An arginine on one of the target's helices made a distinctive landmark at this site, resting against a tyrosine of the starting antibody and hydrogen-bonding to its light-chain backbone. The target was a DUF559 domain-containing protein from Sphingomonas, and the binder was an antibody Fv. All structures and outcomes here were predictions, with no experimental measurements behind them.

Target sequence: MKLEGSIPGRDNAKRLRKQMTPPEIALWLALRANEEGLRFRRQHAAGLYVLDFYCAPARLAIEVDGEAHNHGKRPERDAAREAWLTAQNIQVLRYPTREMLVNLDDVIRQITSVALQRRTIIES

Starting design: VH: EVQLVQSGAEVKKPGSSVKVSCKASGGNFRYSSISWVRQAPGQGLEWMGGISPLFGFANYAQKFQGRVTITADESTSTAYMELSSLRSEDTAVYYCARDVYTESKTYSHSWGQGTLVTVSS VL: NFMLTQPHSVSESPGKTVTISCTRSSGSIGDGYVYWYQQRPGSAPTTVIYRDSKRMSGVPDRFSGSIDSSSNSASLTISGLKTEDEADYYCQSKDFSTGAYVFGGGTKLTVL

Structure prediction before any mutation:
Amino acid sequence: MKLEGSIPGRDNAKRLRKQMTPPEIALWLALRANEEGLRFRRQHAAGLYVLDFYCAPARLAIEVDGEAHNHGKRPERDAAREAWLTAQNIQVLRYPTREMLVNLDDVIRQITSVALQRRTIIES
Amino acid sequence: EVQLVQSGAEVKKPGSSVKVSCKASGGNFRYSSISWVRQAPGQGLEWMGGISPLFGFANYAQKFQGRVTITADESTSTAYMELSSLRSEDTAVYYCARDVYTESKTYSHSWGQGTLVTVSS
Amino acid sequence: NFMLTQPHSVSESPGKTVTISCTRSSGSIGDGYVYWYQQRPGSAPTTVIYRDSKRMSGVPDRFSGSIDSSSNSASLTISGLKTEDEADYYCQSKDFSTGAYVFGGGTKLTVL
Repeated sequence: MKLEGSIPGRDNAKRLRKQMTPPEIALWLALRANEEGLRFRRQHAAGLYVLDFYCAPARLAIEVDGEAHNHGKRPERDAAREAWLTAQNIQVLRYPTREMLVNLDDVIRQITSVALQRRTIIES
Repeated sequence: EVQLVQSGAEVKKPGSSVKVSCKASGGNFRYSSISWVRQAPGQGLEWMGGISPLFGFANYAQKFQGRVTITADESTSTAYMELSSLRSEDTAVYYCARDVYTESKTYSHSWGQGTLVTVSS
Repeated sequence: NFMLTQPHSVSESPGKTVTISCTRSSGSIGDGYVYWYQQRPGSAPTTVIYRDSKRMSGVPDRFSGSIDSSSNSASLTISGLKTEDEADYYCQSKDFSTGAYVFGGGTKLTVL
């Protein structure tokens, strides 16, 4: 699948650079190992949205939820985002920051299991 | 390239404490997971606890809660396990084990050489 | 809490295949990754299999790990047995609810 981001002008590219949090770094170090041919990309543009981590062979996005993900005017935008991703056959797994801190190996196991299952279905 | 080197053997008296060190090289220490496992003579492997230096807190086996303290020092890439109120039953070889992704993006899971702690009067 | 049960000992002739079982007493074996460790006499353990079925670097292809949901067990299989494979073997998994690692009791492999 070809995903396309929107970047209005050159100065916006500098504002899109951001540091990963320690939990995101920990998850990324495991995901970038690509042990099952499951290549993940960071900060992947998908339509009008940015996915924390995305595996194209599995059409699988992984998001690390901080408290900020649920603040403000989120309900309608979250619903539209979810509907759009579902229409693209993109599944999203969301993990609270605490799960990264205390259960990272289990998170990796779940992500890998889901990704392999989806890749098999998509390739068939 | 990933190595764990532990401090030397110790002989201790009952009621005292022991602190075993585990110096790591290779990989990124901050993003490692380090476990402590002991093996009494002729016995199997027993998990004591572990630490993720990134998060700065340890998780302990229920059996050792209150007697064991596990810490990590990022500046020296060294993990420590301290066991207090030693008894003769604590005579064992104490191992550290580490899992980490290396700079070459390969998974590594390795063990230290072990530290014999003998508790006798 | 669960236990991992291994046979106390297994033996087989050089060149043959041996399988060491690791059965989980409660909950599902598939709930956490299984690791396999080899320990020769007087030596520290070394990791042979990680995350159910992946071989550590330098481990021969004749070592393999697998999961069997129907018997709620993991297995370490060693084909083309060599005398150098004579060692104690431990499986290990993790208890989700406590974060504790759980080791099997160990299996002494004798190559006759």

Numbering ran sequentially along each chain, and binder residues carry the label heavy or light. Each variant was built on the working design, the best up to that point.

## Heavy Y31R and L54R

Following heavy Y31R and L54R, the complex showed greatly impaired predicted binding. Heavy Y31 in CDR-H1 had rested on target I25 and L29, and heavy L54 in CDR-H2 on target P22. The variant could not be placed reliably, but arginines plausibly suited this nonpolar surface poorly.

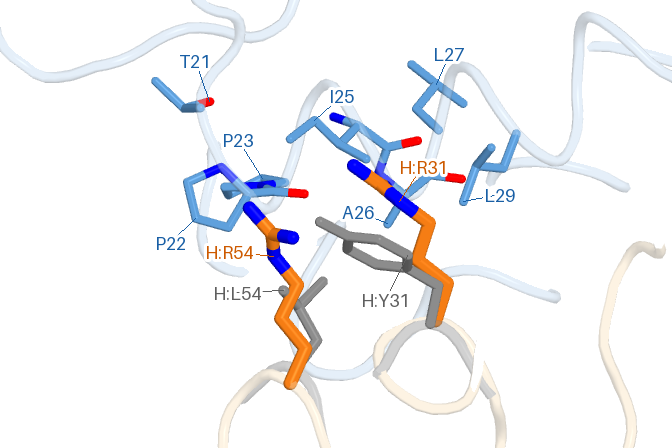
Heavy Y31R and L54R are overlaid on the earlier pose near target P22, I25 and L29, with old side chains gray, new ones orange and target residues blue. Each close-up shows one of several predicted models, with close polar atoms joined by dashes; some don't hold up in repeat predictions, and the text doesn't count them.

## Light G30W and Y50N

The light G30W and Y50N variant fell far below the working design in predicted binding. The backbone of light G30 in CDR-L1 had hydrogen-bonded to target R109, and light Y50, a framework residue, to target E35. With no dependable structure, crowding by tryptophan and loss of the tyrosine's bond both remained possible causes.

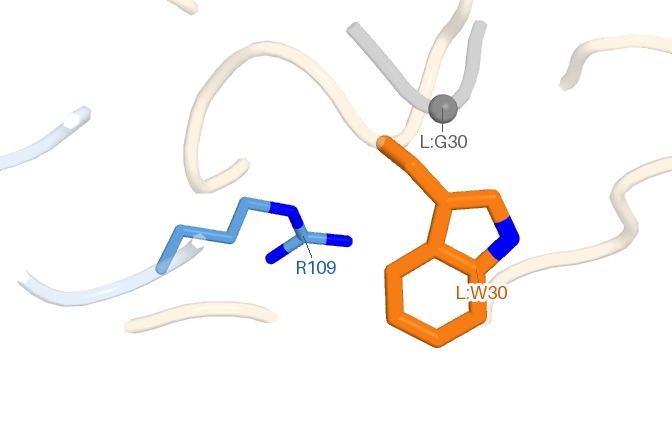
Light G30W is shown with target R109.

## Heavy F55M and Y101M

Against the target, heavy F55M and Y101M made for a worse predicted binder. Heavy F55 in CDR-H2 had touched target L101, while heavy Y101 in CDR-H3 covered target L29, A30 and A33. Flexible methionines may have replaced these rigid rings poorly, though their placement was uncertain.

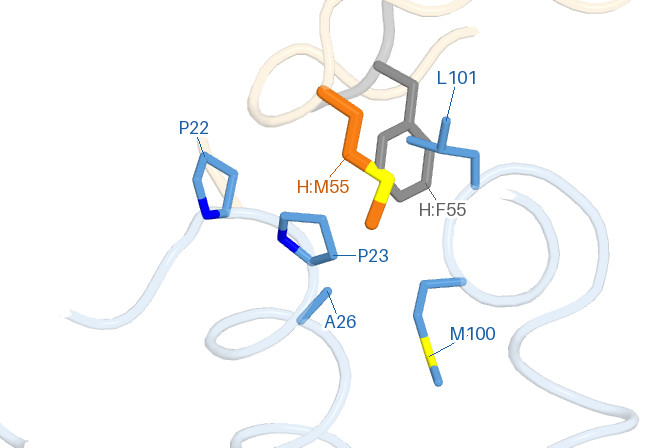
Heavy F55M is shown near target P22, M100 and L101.

## Light G32E

After light G32E, computed binding weakened. This CDR-L1 glycine had only grazed target R109, and no trustworthy arrangement emerged for the variant. Glutamate may have been too large, or repelled by nearby target D106.

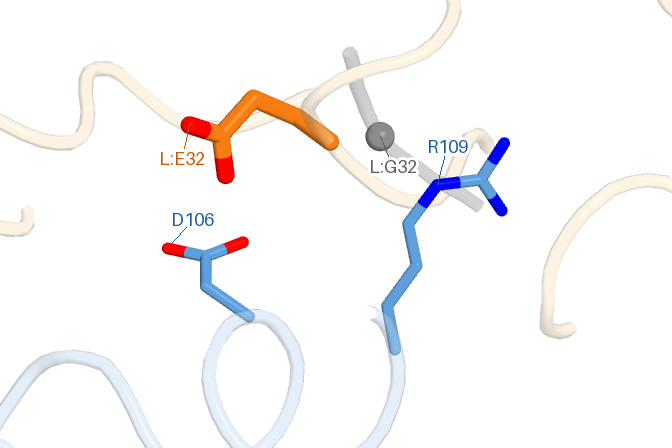
Light G32E is shown with target D106 and R109.

## Light G99R

The light G99R variant outperformed the working design in predicted binding. The CDR-L3 glycine had made no lasting contact, whereas arginine reached target V102. Heavy Y31 also gained contact with target P22 and A26, and heavy L54 with target L101. The added packing apparently outweighed the cost of approaching positively charged target R98, and the substitution was carried forward.

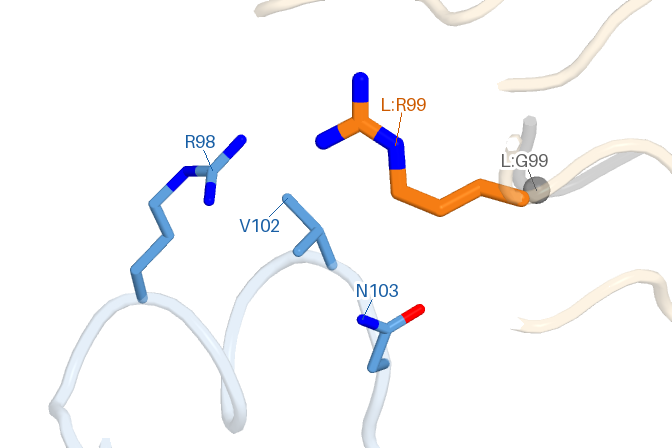
Light G99R is shown with target R98, V102 and N103.

## Heavy Y101W and T102E

Heavy Y101W and T102E made for a far worse predicted binder. Heavy Y101 had lain across target L29, A30 and A33, while heavy T102 merely brushed target R32. Tryptophan may have been too bulky, but without a reliable model or separate substitutions, the cause stayed open.

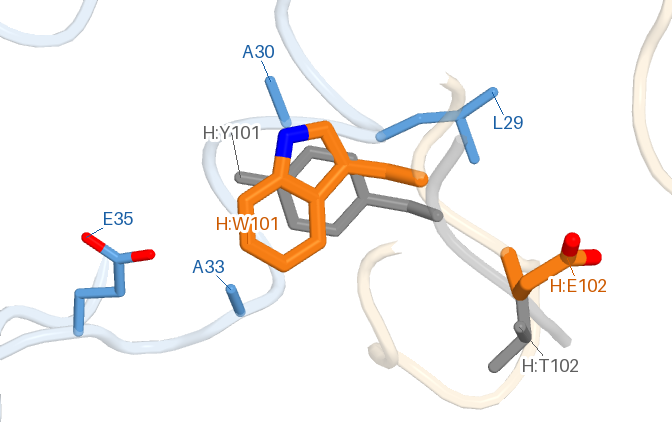
Heavy Y101W and T102E are shown near target L29, A30, A33 and E35.

## Heavy Y101F

Following heavy Y101F, the complex showed impaired predicted binding. Phenylalanine met target L29, A30 and A33 just as tyrosine had, so the contacts did not explain the loss. The missing hydroxyl was the only chemical difference, suggesting a polar role for it, perhaps toward nearby target E35.

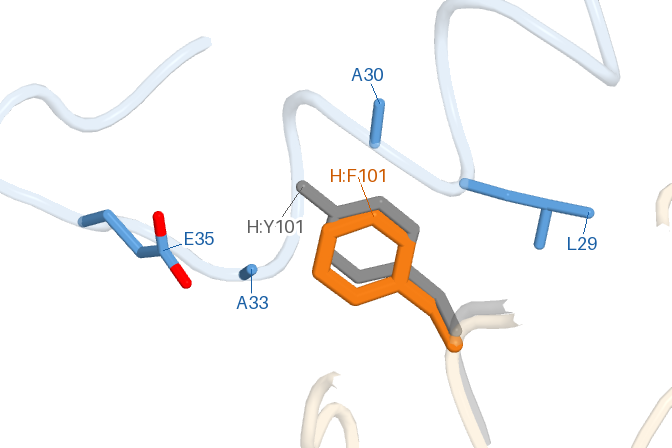
Heavy Y101F is shown with target L29, A30, A33 and E35.

## Heavy Y107N and light G30D

The heavy Y107N and light G30D variant greatly underperformed the working design in computed binding. Heavy Y107 in CDR-H3 had skimmed target E35, and light G30 had bonded to target R109 through its backbone. The new arrangement was unresolved. Although aspartate could in principle attract that arginine, the loop may have needed glycine's flexibility, or the tyrosine may have supported its neighbours.

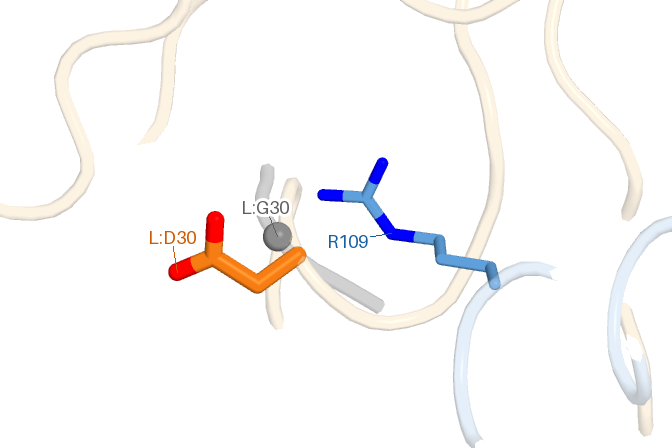
Light G30D is shown beside target R109.

## Light G32S and F96R

Against the target, light G32S and F96R made for a far better predicted binder. Light S32 still grazed target R109 and now brushed target D106. In CDR-L3, light R96 lay against D106 as phenylalanine had, while light K94 gained a salt bridge to it. More positive surroundings probably suited this aspartate, although neither substitution was tested alone. Both joined the working design.

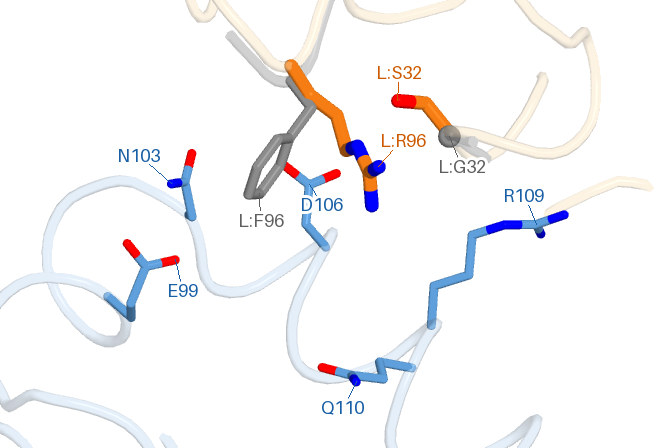
Light G32S and F96R are shown near target N103, D106 and R109.

## Heavy Y31P and Y101V

With heavy Y31P and Y101V, modelled binding dropped sharply. Heavy Y31 had spanned target P22, I25, A26 and L29, but proline kept only L29. Valine at heavy 101 retained target A33 while losing L29 and A30. Despite some repacking by CDR-H2, the smaller side chains seemed unable to cover this helix.

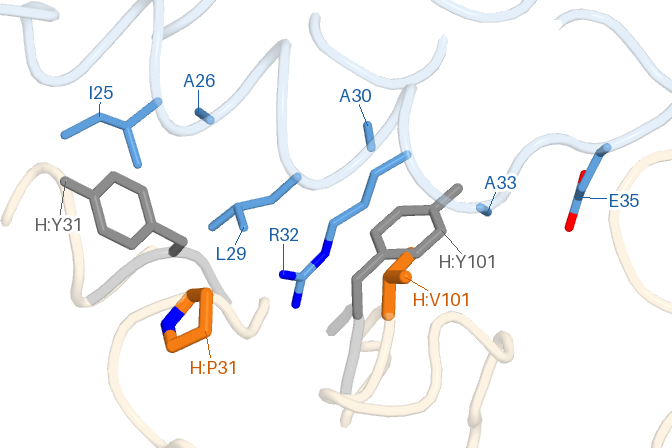
Heavy Y31P and Y101V are shown along target I25, A26, L29, A30 and A33.

## Light G30W and R51V

The light G30W and R51V variant trailed the working design badly in predicted binding. Light G30 had bonded to target R109, and light R51 in CDR-L2 had formed salt bridges with target E35 and D105. No convincing complex emerged. Valine could not supply those bridges, but G30W had also appeared in an earlier steep loss, so either could have been responsible.

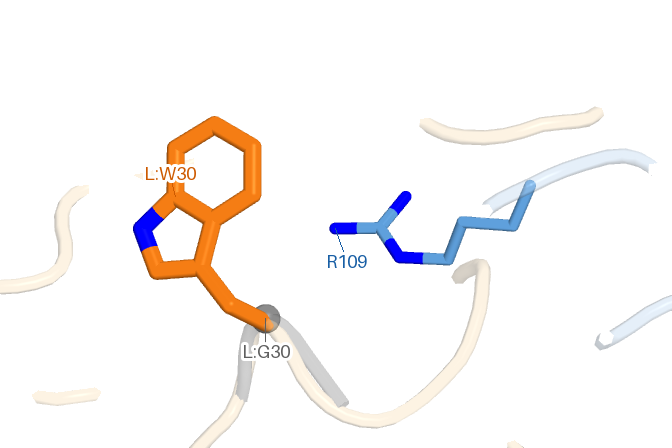
Light G30W is overlaid on the earlier pose beside target R109.

## Light D31E

Light D31E made for an essentially unchanged predicted binder. This CDR-L1 aspartate had scarcely met target R109, and the glutamate hydrogen-bonded to it through the backbone. That bond brought no evident advantage, and the working design kept light D31.

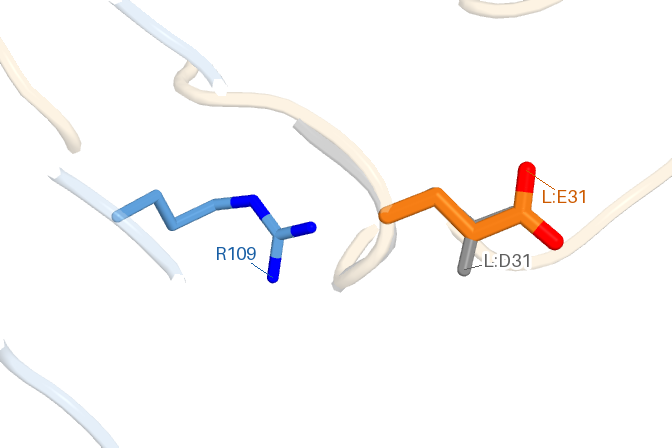
Light D31E is shown with target R109.

## Light S32N and R99K

Following light S32N and R99K, predicted binding declined. Asparagine gained a hydrogen bond to target D106, while lysine stayed against target V102 but lost arginine's bond to target N103. Heavy F55 and light K94 gained contacts, yet heavy Y31 and L54 lost those that had arrived with light R99. Arginine may therefore have helped seat the whole binder, though this pair could not establish that.

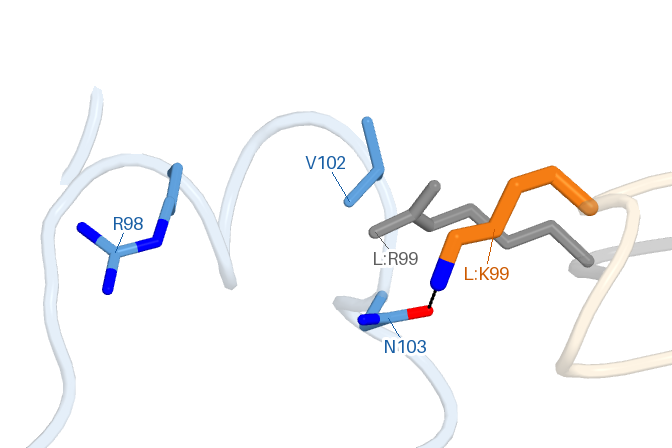
Light R99K is shown with target R98, V102 and N103.

## Heavy T102E and light Y33R

The heavy T102E and light Y33R variant fell far short of the working design in computed binding. Heavy T102 had been marginal to target R32, whereas light Y33 in CDR-L1 had leaned on target D105 and R109. Losing that ring and placing like charge by R109 could have hurt. However, the geometry was uncertain, and T102E had featured in another large loss.

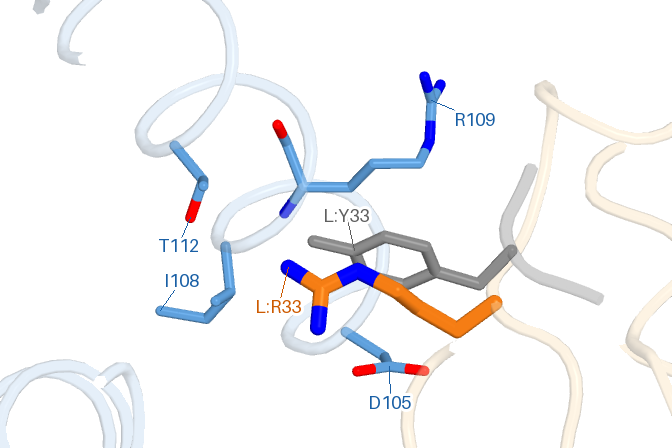
Light Y33R is shown with target D105, I108, R109 and T112.

## Heavy L54I and light S32P

Against the target, heavy L54I and light S32P made for a worse predicted binder. Isoleucine kept target P22 but lost L101, and proline brushed only target D106. The salt bridge to D106 passed from light K94 to light R96, while acidic light D31 came close to it. Reduced packing or charge repulsion may have outweighed a new backbone bond from heavy T102 to target R32.

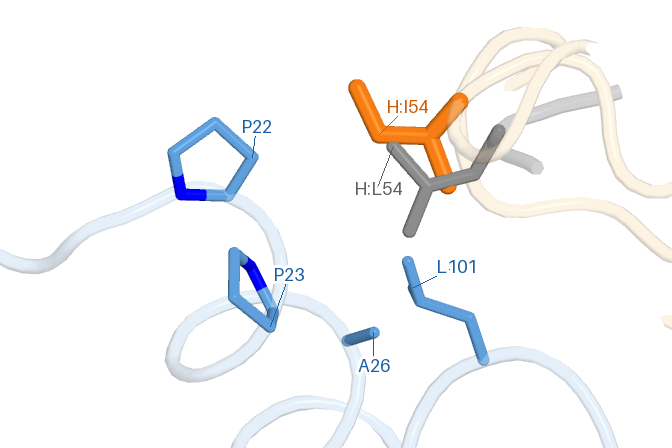
Heavy L54I is shown near target P22 and L101.

## Heavy F55G and D99R

Following heavy F55G and D99R, the complex showed improved predicted binding. Heavy D99 in CDR-H3 had lacked a steady target partner, whereas arginine formed a salt bridge with target D105. Glycine gave up the packing of heavy F55 on target L101 and V102, but heavy F57 took it over, and heavy Y101 gained a hydrogen bond to target E35. Charge pairing and repacking could both have contributed, and both substitutions were kept.

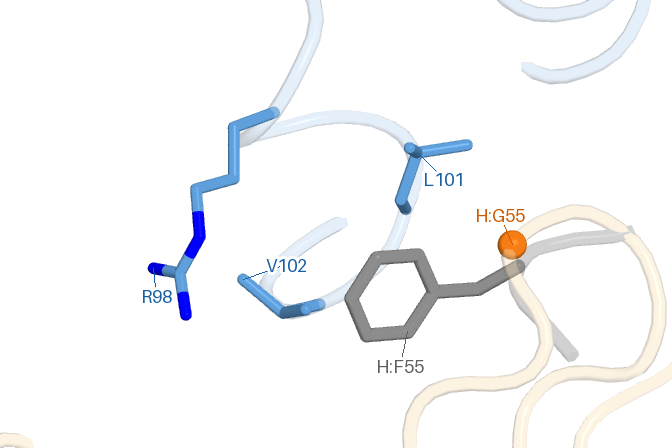
Heavy F55G is shown with target R98, L101 and V102.

## The resulting design

The best design overall carried heavy F55G and D99R with light G32S, F96R and G99R. Its interface was confidently modelled, and its predicted binding was far better than that of the starting design.

Final design: VH: EVQLVQSGAEVKKPGSSVKVSCKASGGNFRYSSISWVRQAPGQGLEWMGGISPLGGFANYAQKFQGRVTITADESTSTAYMELSSLRSEDTAVYYCARRVYTESKTYSHSWGQGTLVTVSS VL: NFMLTQPHSVSESPGKTVTISCTRSSGSIGDSYVYWYQQRPGSAPTTVIYRDSKRMSGVPDRFSGSIDSSSNSASLTISGLKTEDEADYYCQSKDRSTRAYVFGGGTKLTVL

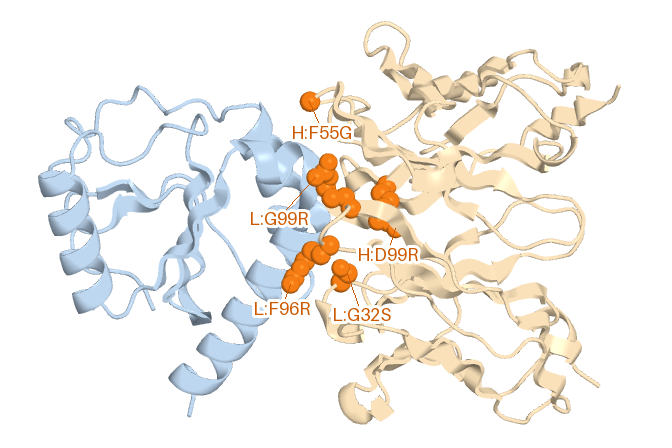
The whole final complex is shown with the target pale blue, the binder pale orange and side chains that differ from the start as orange spheres.

## What the predictions favored

On the target's nonpolar surface, the predictions favored broad coverage: tyrosines at heavy 31 and 101 along the helix from target P22 to A33, with heavy L54 and F57 around target L101 and V102. Even phenylalanine fell short at heavy 101, whereas the ring at heavy 55 was dispensable alongside heavy D99R.

Around target E35, E36, D105 and D106, they favored positive side chains, supplied by heavy R99 and light R51, K54, K94 and R96. Light Y33, Y35 and Y50 added packing or hydrogen bonds, and arginine at light 99 reached target V102. Near target R109, they favored glycine at light 30 and a small residue such as serine at light 32.

Much of the evidence came from paired substitutions, but it argued against placing charges on the nonpolar helix, replacing the interface tyrosines, removing the charge at light 51, or putting bulky or acidic side chains at light 30 and 32.